Substitutions in a nanobody against a ferritin-like protein

The target is a ferritin-like domain-containing protein, possibly a single domain of it: MSNKNEIIKSLQFLVTNLSQAADLHAMQSRIFASQGFSKLAEKYKEHAAEEREFVVKFMDRILDLGGELKLESKEGDKVYKDAVEFIKADFEVSKNGLCEVATFVENAKADYIRMIC

The starting nanobody, numbered sequentially rather than by an antibody scheme: QVKLEESGGGSVQAGGSLRLSCAASGHISSLNLMGWFRQVPGKEREGVARIFKGRSFKWYADSVRDRFTISQDNAKNTVYLQMNSLKLEDTAIYYCTLLILDAGGSLTIEEVWGQGTQVTVSS

This is the structural model for those sequences.
Amino acid sequence: MSNKNEIIKSLQFLVTNLSQAADLHAMQSRIFASQGFSKLAEKYKEHAAEEREFVVKFMDRILDLGGELKLESKEGDKVYKDAVEFIKADFEVSKNGLCEVATFVENAKADYIRMIC
Amino acid sequence: QVKLEESGGGSVQAGGSLRLSCAASGHISSLNLMGWFRQVPGKEREGVARIFKGRSFKWYADSVRDRFTISQDNAKNTVYLQMNSLKLEDTAIYYCTLLILDAGGSLTIEEVWGQGTQVTVSS
């Protein structure tokens, strides 16, 4: 039998972390756009929107389970100027996302992304 | 259909190290949370560490922070728990857990537990 309280804690953990990830990805999207990586910028704009949609679903599920929503602080993640450095740093967090955007990366470092996909 | 296989438990002297592994098999959505719980006989299960495999967000119980490290091998759907500086109070049955999230419509949640592996720390 599922432990309702532990499911609520897990969902809150995701709400807290994905909310910041969405903000990070929105920021990275604007940085990439300013650098001329328009396809990469669009992909991370879509990532941020998707993450925010998941956050809403997680919050609704917490409430359905009788839990309370919490606004938690979290130390901010680093924002990167270099596209490949960001993708490498984000790799352990969103490998599937990296593979999904591999076709939008048009620079000489695309081989690294292809290798891990 | 999803199954979890734990390994790496055993006996060790206080101050020693063990590494637990948990491999997941079956169809698993990209949104999932893997982790470890432990249970001392006669007490409730308590969370030890969690990782959100899609994003590598990591959580640790205060009692194990700085001594335990959770990590993942995305290619193999496997998570590891490196347990260093083990103490007598770390003696417990350790369970791998997987929370599978499907957000295609209303959020659905599937919770999977491993069979557990004994960790015994002696002085």

All structures and effects on binding here are computed predictions, not measurements.

1. Q: What does Ala103Val do in the binder's CDR3? A: It is predicted to be beneficial and becomes the incumbent. Alanine touches target Phe54 and makes a backbone hydrogen bond to target Lys57. Valine keeps both and also reaches target Phe58, so its branched side chain probably fills this aromatic patch better. Binder Glu111 and Trp113 also gain contacts at the target's N-terminus.

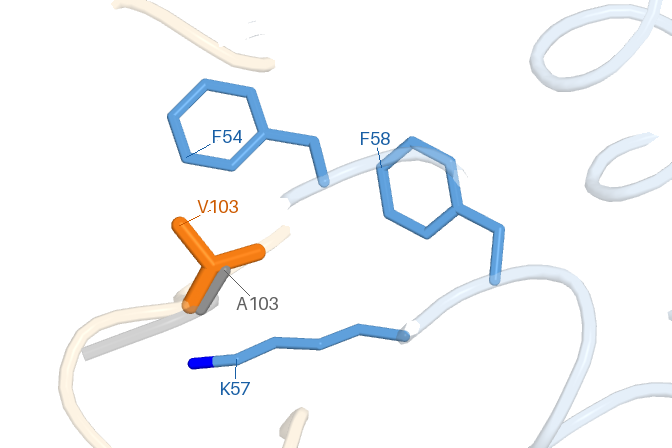
Ala103Val beside target Phe54, Lys57 and Phe58, with the old side chain gray, the new one orange and target residues blue. Here and below, any dashes link polar atoms that lie close in one sampled model; the text goes by what most predictions agree on, which may be fewer bonds.

2. Q: How does Arg55Asn/Leu101Ile, spanning CDR2 and CDR3, fare? A: It ranks far worse, with no reliable placement on the target. In the incumbent, Arg55 forms salt bridges with target Glu51 and Glu92, and Leu101 rests on target Phe58. Asparagine lacks the charge and isoleucine branches closer to the backbone; either could be responsible.

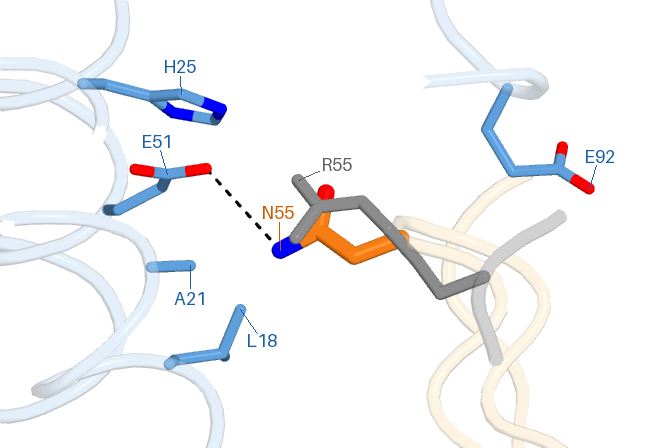
Arg55Asn with target Leu18, Ala21, His25, Glu51 and Glu92.

3. Q: What about Ser29Asp/Val103Leu, in CDR1 and CDR3? A: The pair is predicted to be neutral, so the incumbent stays. Neither residue at 29 steadily touches the target. Leucine preserves valine's contacts and adds packing against target Lys57, suggesting room for a larger aliphatic side chain but little reward.

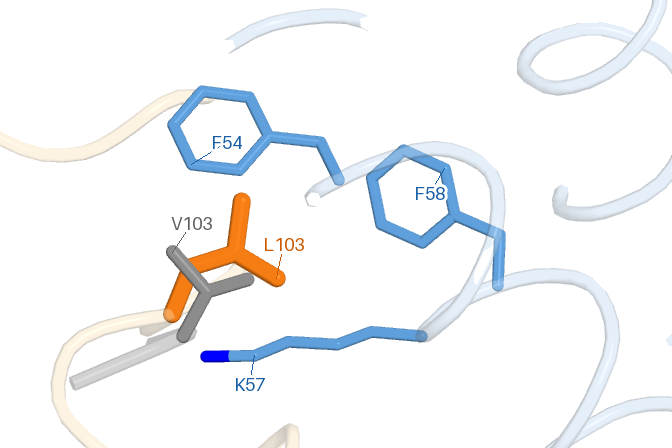
Val103Leu with target Phe54, Lys57 and Phe58.

4. Q: What follows from Phe57Tyr/Lys58Tyr in CDR2? A: This design is expected to be a weaker binder, and its pose is uncertain. Binder Phe57 lies against target Phe13, Asn17 and Leu18, while binder Lys58 only grazes Phe13. An added hydroxyl may sit badly on that largely nonpolar surface, though the second tyrosine could equally be the cause.

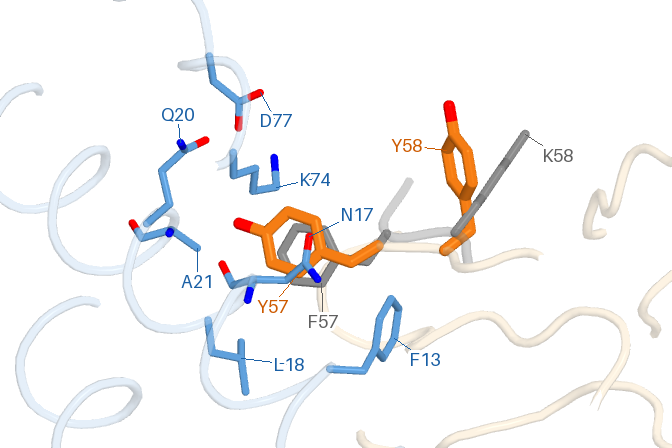
Phe57Tyr/Lys58Tyr overlaid on the incumbent's pose, with target Phe13, Asn17, Leu18 and neighbors.

5. Q: How does Phe52Leu/Glu111Phe, in CDR2 and CDR3, compare? A: It ranks worse. Leucine at 52 keeps target Leu14, but both it and binder Phe57 lose target Leu18. Phenylalanine at 111 trades glutamate's hydrogen bonds to target Ser2 for packing on target Ile7. That new nonpolar contact apparently does not repay the combined losses.

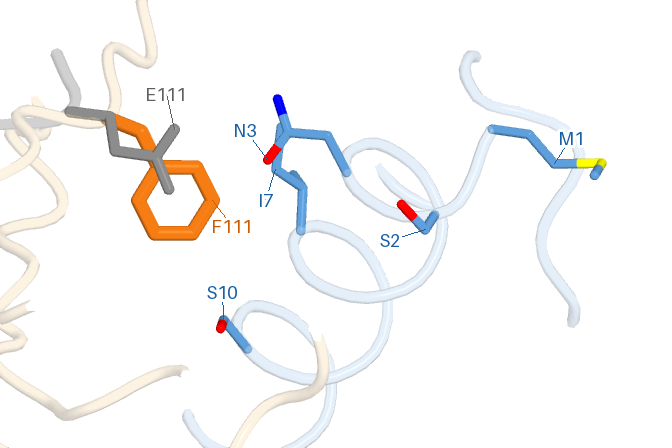
Glu111Phe with target Met1, Ser2, Asn3, Ile7 and Ser10.

6. Q: What happens with Leu33Glu/Lys53Gly/Phe57Gly, across CDR1 and CDR2? A: The set is predicted to be tolerated, without displacing the incumbent. Glutamate at 33 keeps leucine's packing on target Ser10 and Phe13, loses target Leu14 and hydrogen-bonds to Ser10. Position 53 stays out of contact, and Gly57 only brushes the target. Compensation may come from binder Arg50 and Phe52, now against target Phe13, and binder Leu31, now against target Phe58.

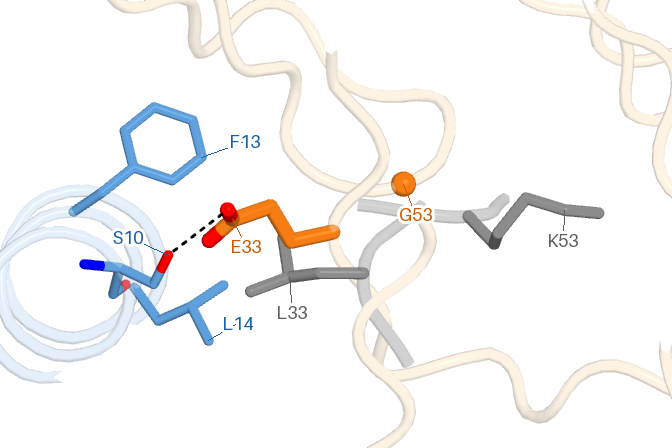
Leu33Glu and Lys53Gly with target Ser10, Phe13 and Leu14.

7. Q: What is the effect of Leu107Lys in CDR3? A: It is predicted to be severely damaging, and no dependable pose emerges. Leucine nestles against target Phe58 and Arg61, with a backbone hydrogen bond to the latter. Lysine would put a positive charge beside that arginine while giving up leucine's branched nonpolar surface, and both probably matter.

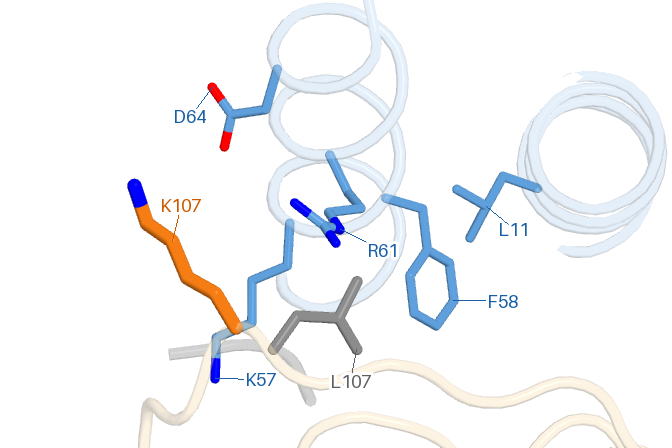
Leu107Lys with target Leu11, Lys57, Phe58, Arg61 and Asp64.

8. Q: Where does Arg55Phe/Leu99Tyr, in CDR2 and CDR3, land? A: It is predicted to bind more weakly. Phe55 exchanges arginine's salt bridges for packing on target Leu14, Leu18, Phe54 and Phe58, while position 99 remains peripheral. Despite some gains elsewhere, binder Leu33 loses target Phe13 and binder Leu107 loses its hydrogen bond. The ring may be crowding a surface its neighbors already cover.

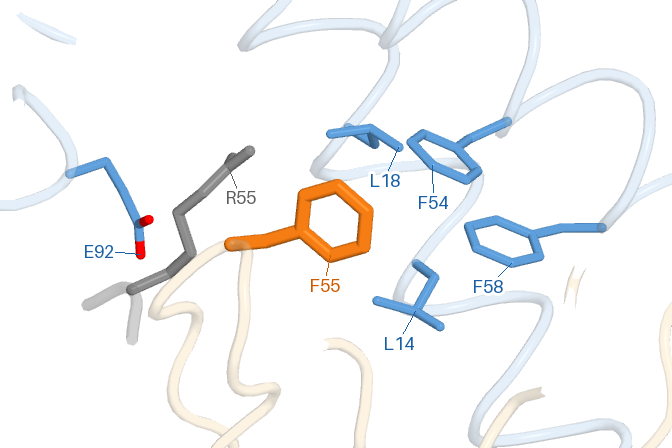
Arg55Phe, with the old binder overlaid on the new pose, among target Leu14, Leu18, Phe54, Phe58 and Glu92.

9. Q: What does Leu33Ile/Gly104Pro do in CDR1 and CDR3? A: The pair is predicted to be deleterious. Isoleucine retains target Ser10 and Leu14 but not Phe13, and proline loses glycine's faint contact with target Lys57. The pose shifts, and binder Val103 and Leu107 lose their backbone hydrogen bonds. Proline's rigidity may distort the loop, although its effect is not isolated.

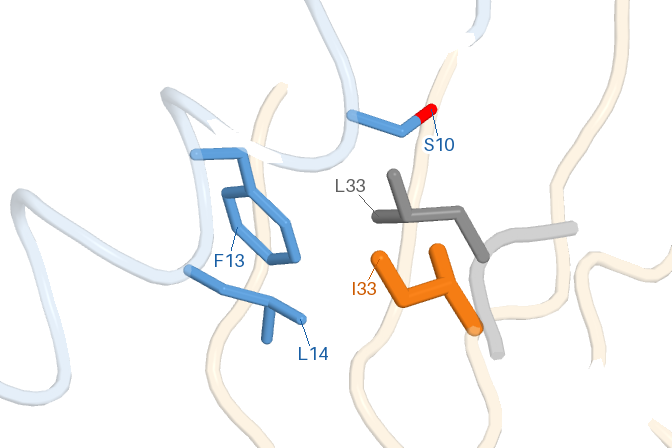
Leu33Ile with target Ser10, Phe13 and Leu14.

10. Q: And Leu33Met/Phe57Ala, in CDR1 and CDR2? A: This design ranks much worse and cannot be placed with confidence. Both original residues cover the area around target Phe13. Yet design 6 changes both and removes the same ring without penalty, so lost packing alone does not explain the result.

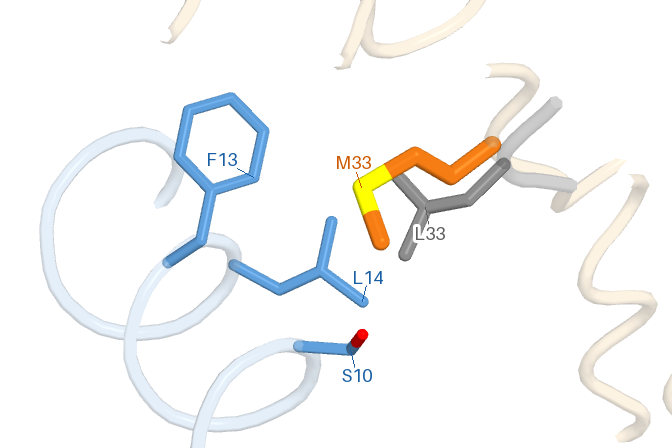
Leu33Met with target Ser10, Phe13 and Leu14.

11. Q: How does Ile109Thr in CDR3 perform? A: A weaker binder is expected. Isoleucine packs against target Leu11, whereas the smaller, polar threonine merely skims target Ile7 and Arg61. Binder Glu111 also loses its hydrogen bonds to target Ser2, suggesting that a hydrophobic anchor at 109 steadies this stretch.

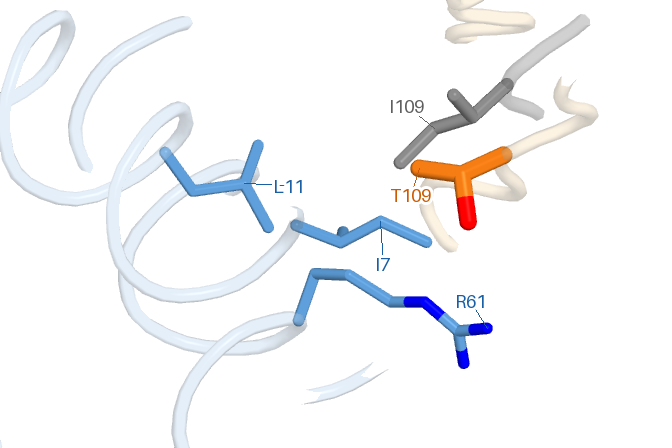
Ile109Thr with target Ile7, Leu11 and Arg61.

12. Q: What comes of Arg50His/Gly105Leu, in CDR2 and CDR3? A: It is predicted to be highly deleterious, leaving the binding mode unresolved. Arg50 forms a salt bridge with target Glu6 and a hydrogen bond with target Ser10, while Gly105 bonds through its backbone to target Lys57. Histidine may be too short, or leucine may disfavor a backbone shape that glycine allows.

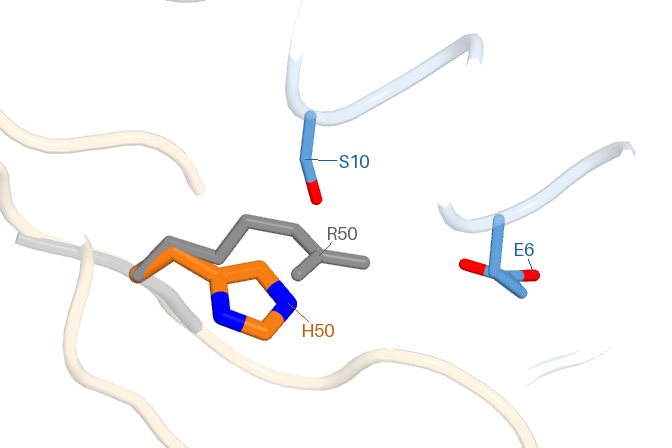
Arg50His overlaid on the incumbent's pose, with target Glu6 and Ser10.

13. Q: What about Leu107Met in CDR3? A: It ranks worse, with an uncertain pose. Methionine is nonpolar but unbranched and more flexible. Together with design 7, this suggests that the site between target Phe58 and Arg61 prefers leucine's shape as well as its hydrophobicity.

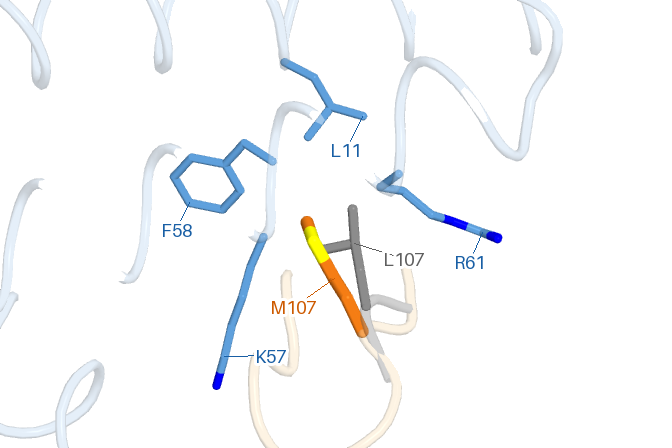
Leu107Met with target Leu11, Lys57, Phe58 and Arg61.

14. Q: How does Lys58Tyr/Val103His, in CDR2 and CDR3, turn out? A: It is predicted to bind far more weakly, and no trustworthy pose results. Histidine's polar ring may fit poorly against target Phe54 and Phe58, where aliphatic residues sit well. However, binder Tyr58 also appears in design 4, so it remains a suspect.

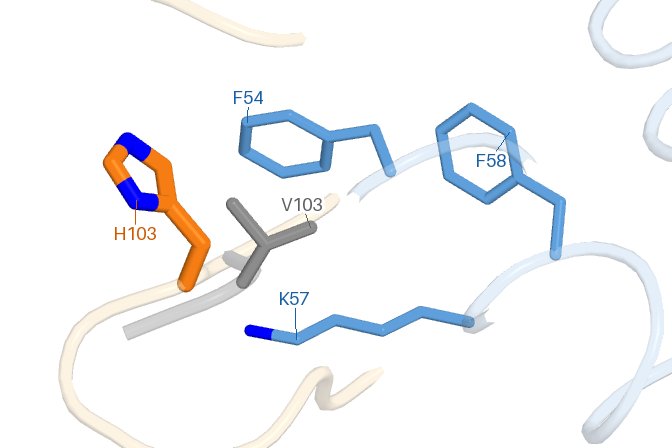
Val103His with target Phe54, Lys57 and Phe58.

15. Q: What does Ser30Arg/Gly54Glu do in CDR1 and CDR2? A: It is predicted to bind more tightly and becomes the incumbent. Ser30 has no steady contact, but arginine reaches target Glu50 for a salt bridge and lies against target Phe54. Binder Glu54 has no lasting partner where glycine grazed the target, and binder Arg50 loses its salt bridge. Arg30 is the likelier contributor, though it is never tested alone.

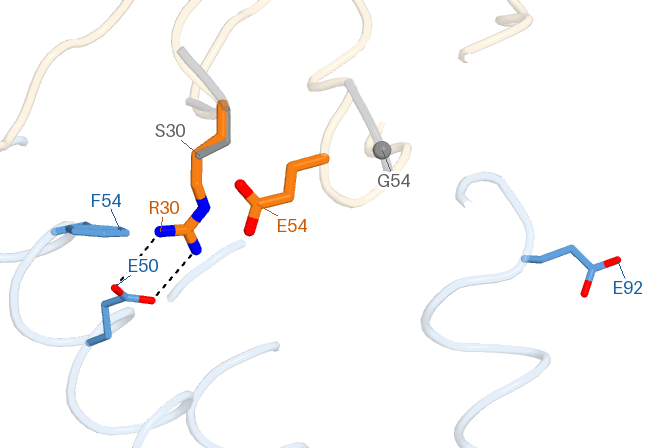
Ser30Arg/Gly54Glu with target Glu50, Phe54 and Glu92.

16. Q: How does Ser29Pro/Lys53Thr/Ile100Met, touching each CDR, compare? A: It is predicted to be advantageous and takes over as the incumbent. None of the new residues steadily touches the target, Lys53's faint contact with target Val93 disappears, and binder Val103 loses target Phe58. The contacts do not explain the gain.

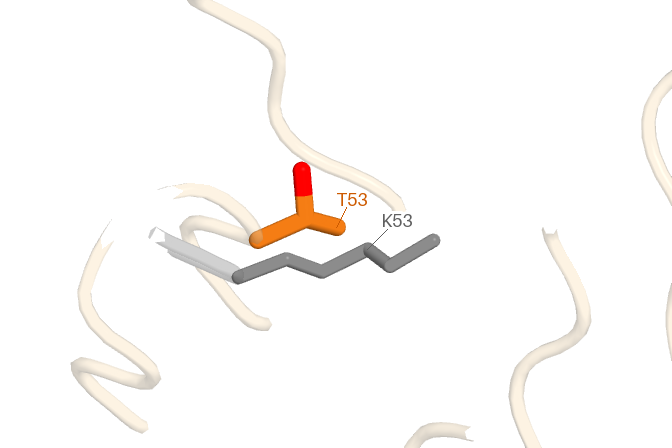
Lys53Thr, with no target residue near enough to draw.

Design 16 is the best overall and ranks far better than the start, with a confidently predicted interface. It carries Ser29Pro/Ser30Arg/Lys53Thr/Gly54Glu/Ile100Met/Ala103Val: QVKLEESGGGSVQAGGSLRLSCAASGHIPRLNLMGWFRQVPGKEREGVARIFTERSFKWYADSVRDRFTISQDNAKNTVYLQMNSLKLEDTAIYYCTLLMLDVGGSLTIEEVWGQGTQVTVSS

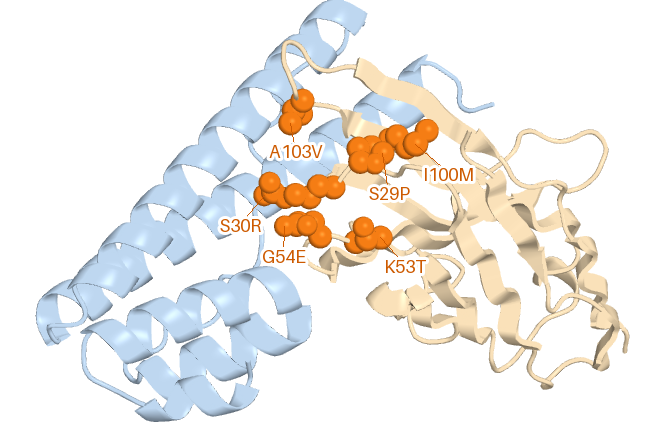
The final complex, with the target pale blue, the binder pale orange and the substituted side chains as orange spheres.

The predictions favor a nonpolar center on this target. In CDR3, that means leucine at 107 against target Phe58 and Arg61, isoleucine at 109 against target Leu11, and valine or leucine at 103 against target Phe54, with backbone hydrogen bonds to target Lys57 and Arg61. Binder Leu33, Phe52, Phe57 and Trp59 cover target Phe13, Leu14 and Leu18, although positions 33 and 57 can change in at least one combination.

Around this center, the best design places Arg30 by target Glu50, Arg55 by target Asp90 and His25, and Arg50 and Glu111 as hydrogen-bond partners for target Ser10 and Ser2. The clearest things to avoid are lysine or methionine at 107 and threonine at 109. Evidence from paired substitutions also cautions against replacing Arg50, Arg55 or the CDR3 glycines at 104 and 105, and against tyrosine at binder position 58.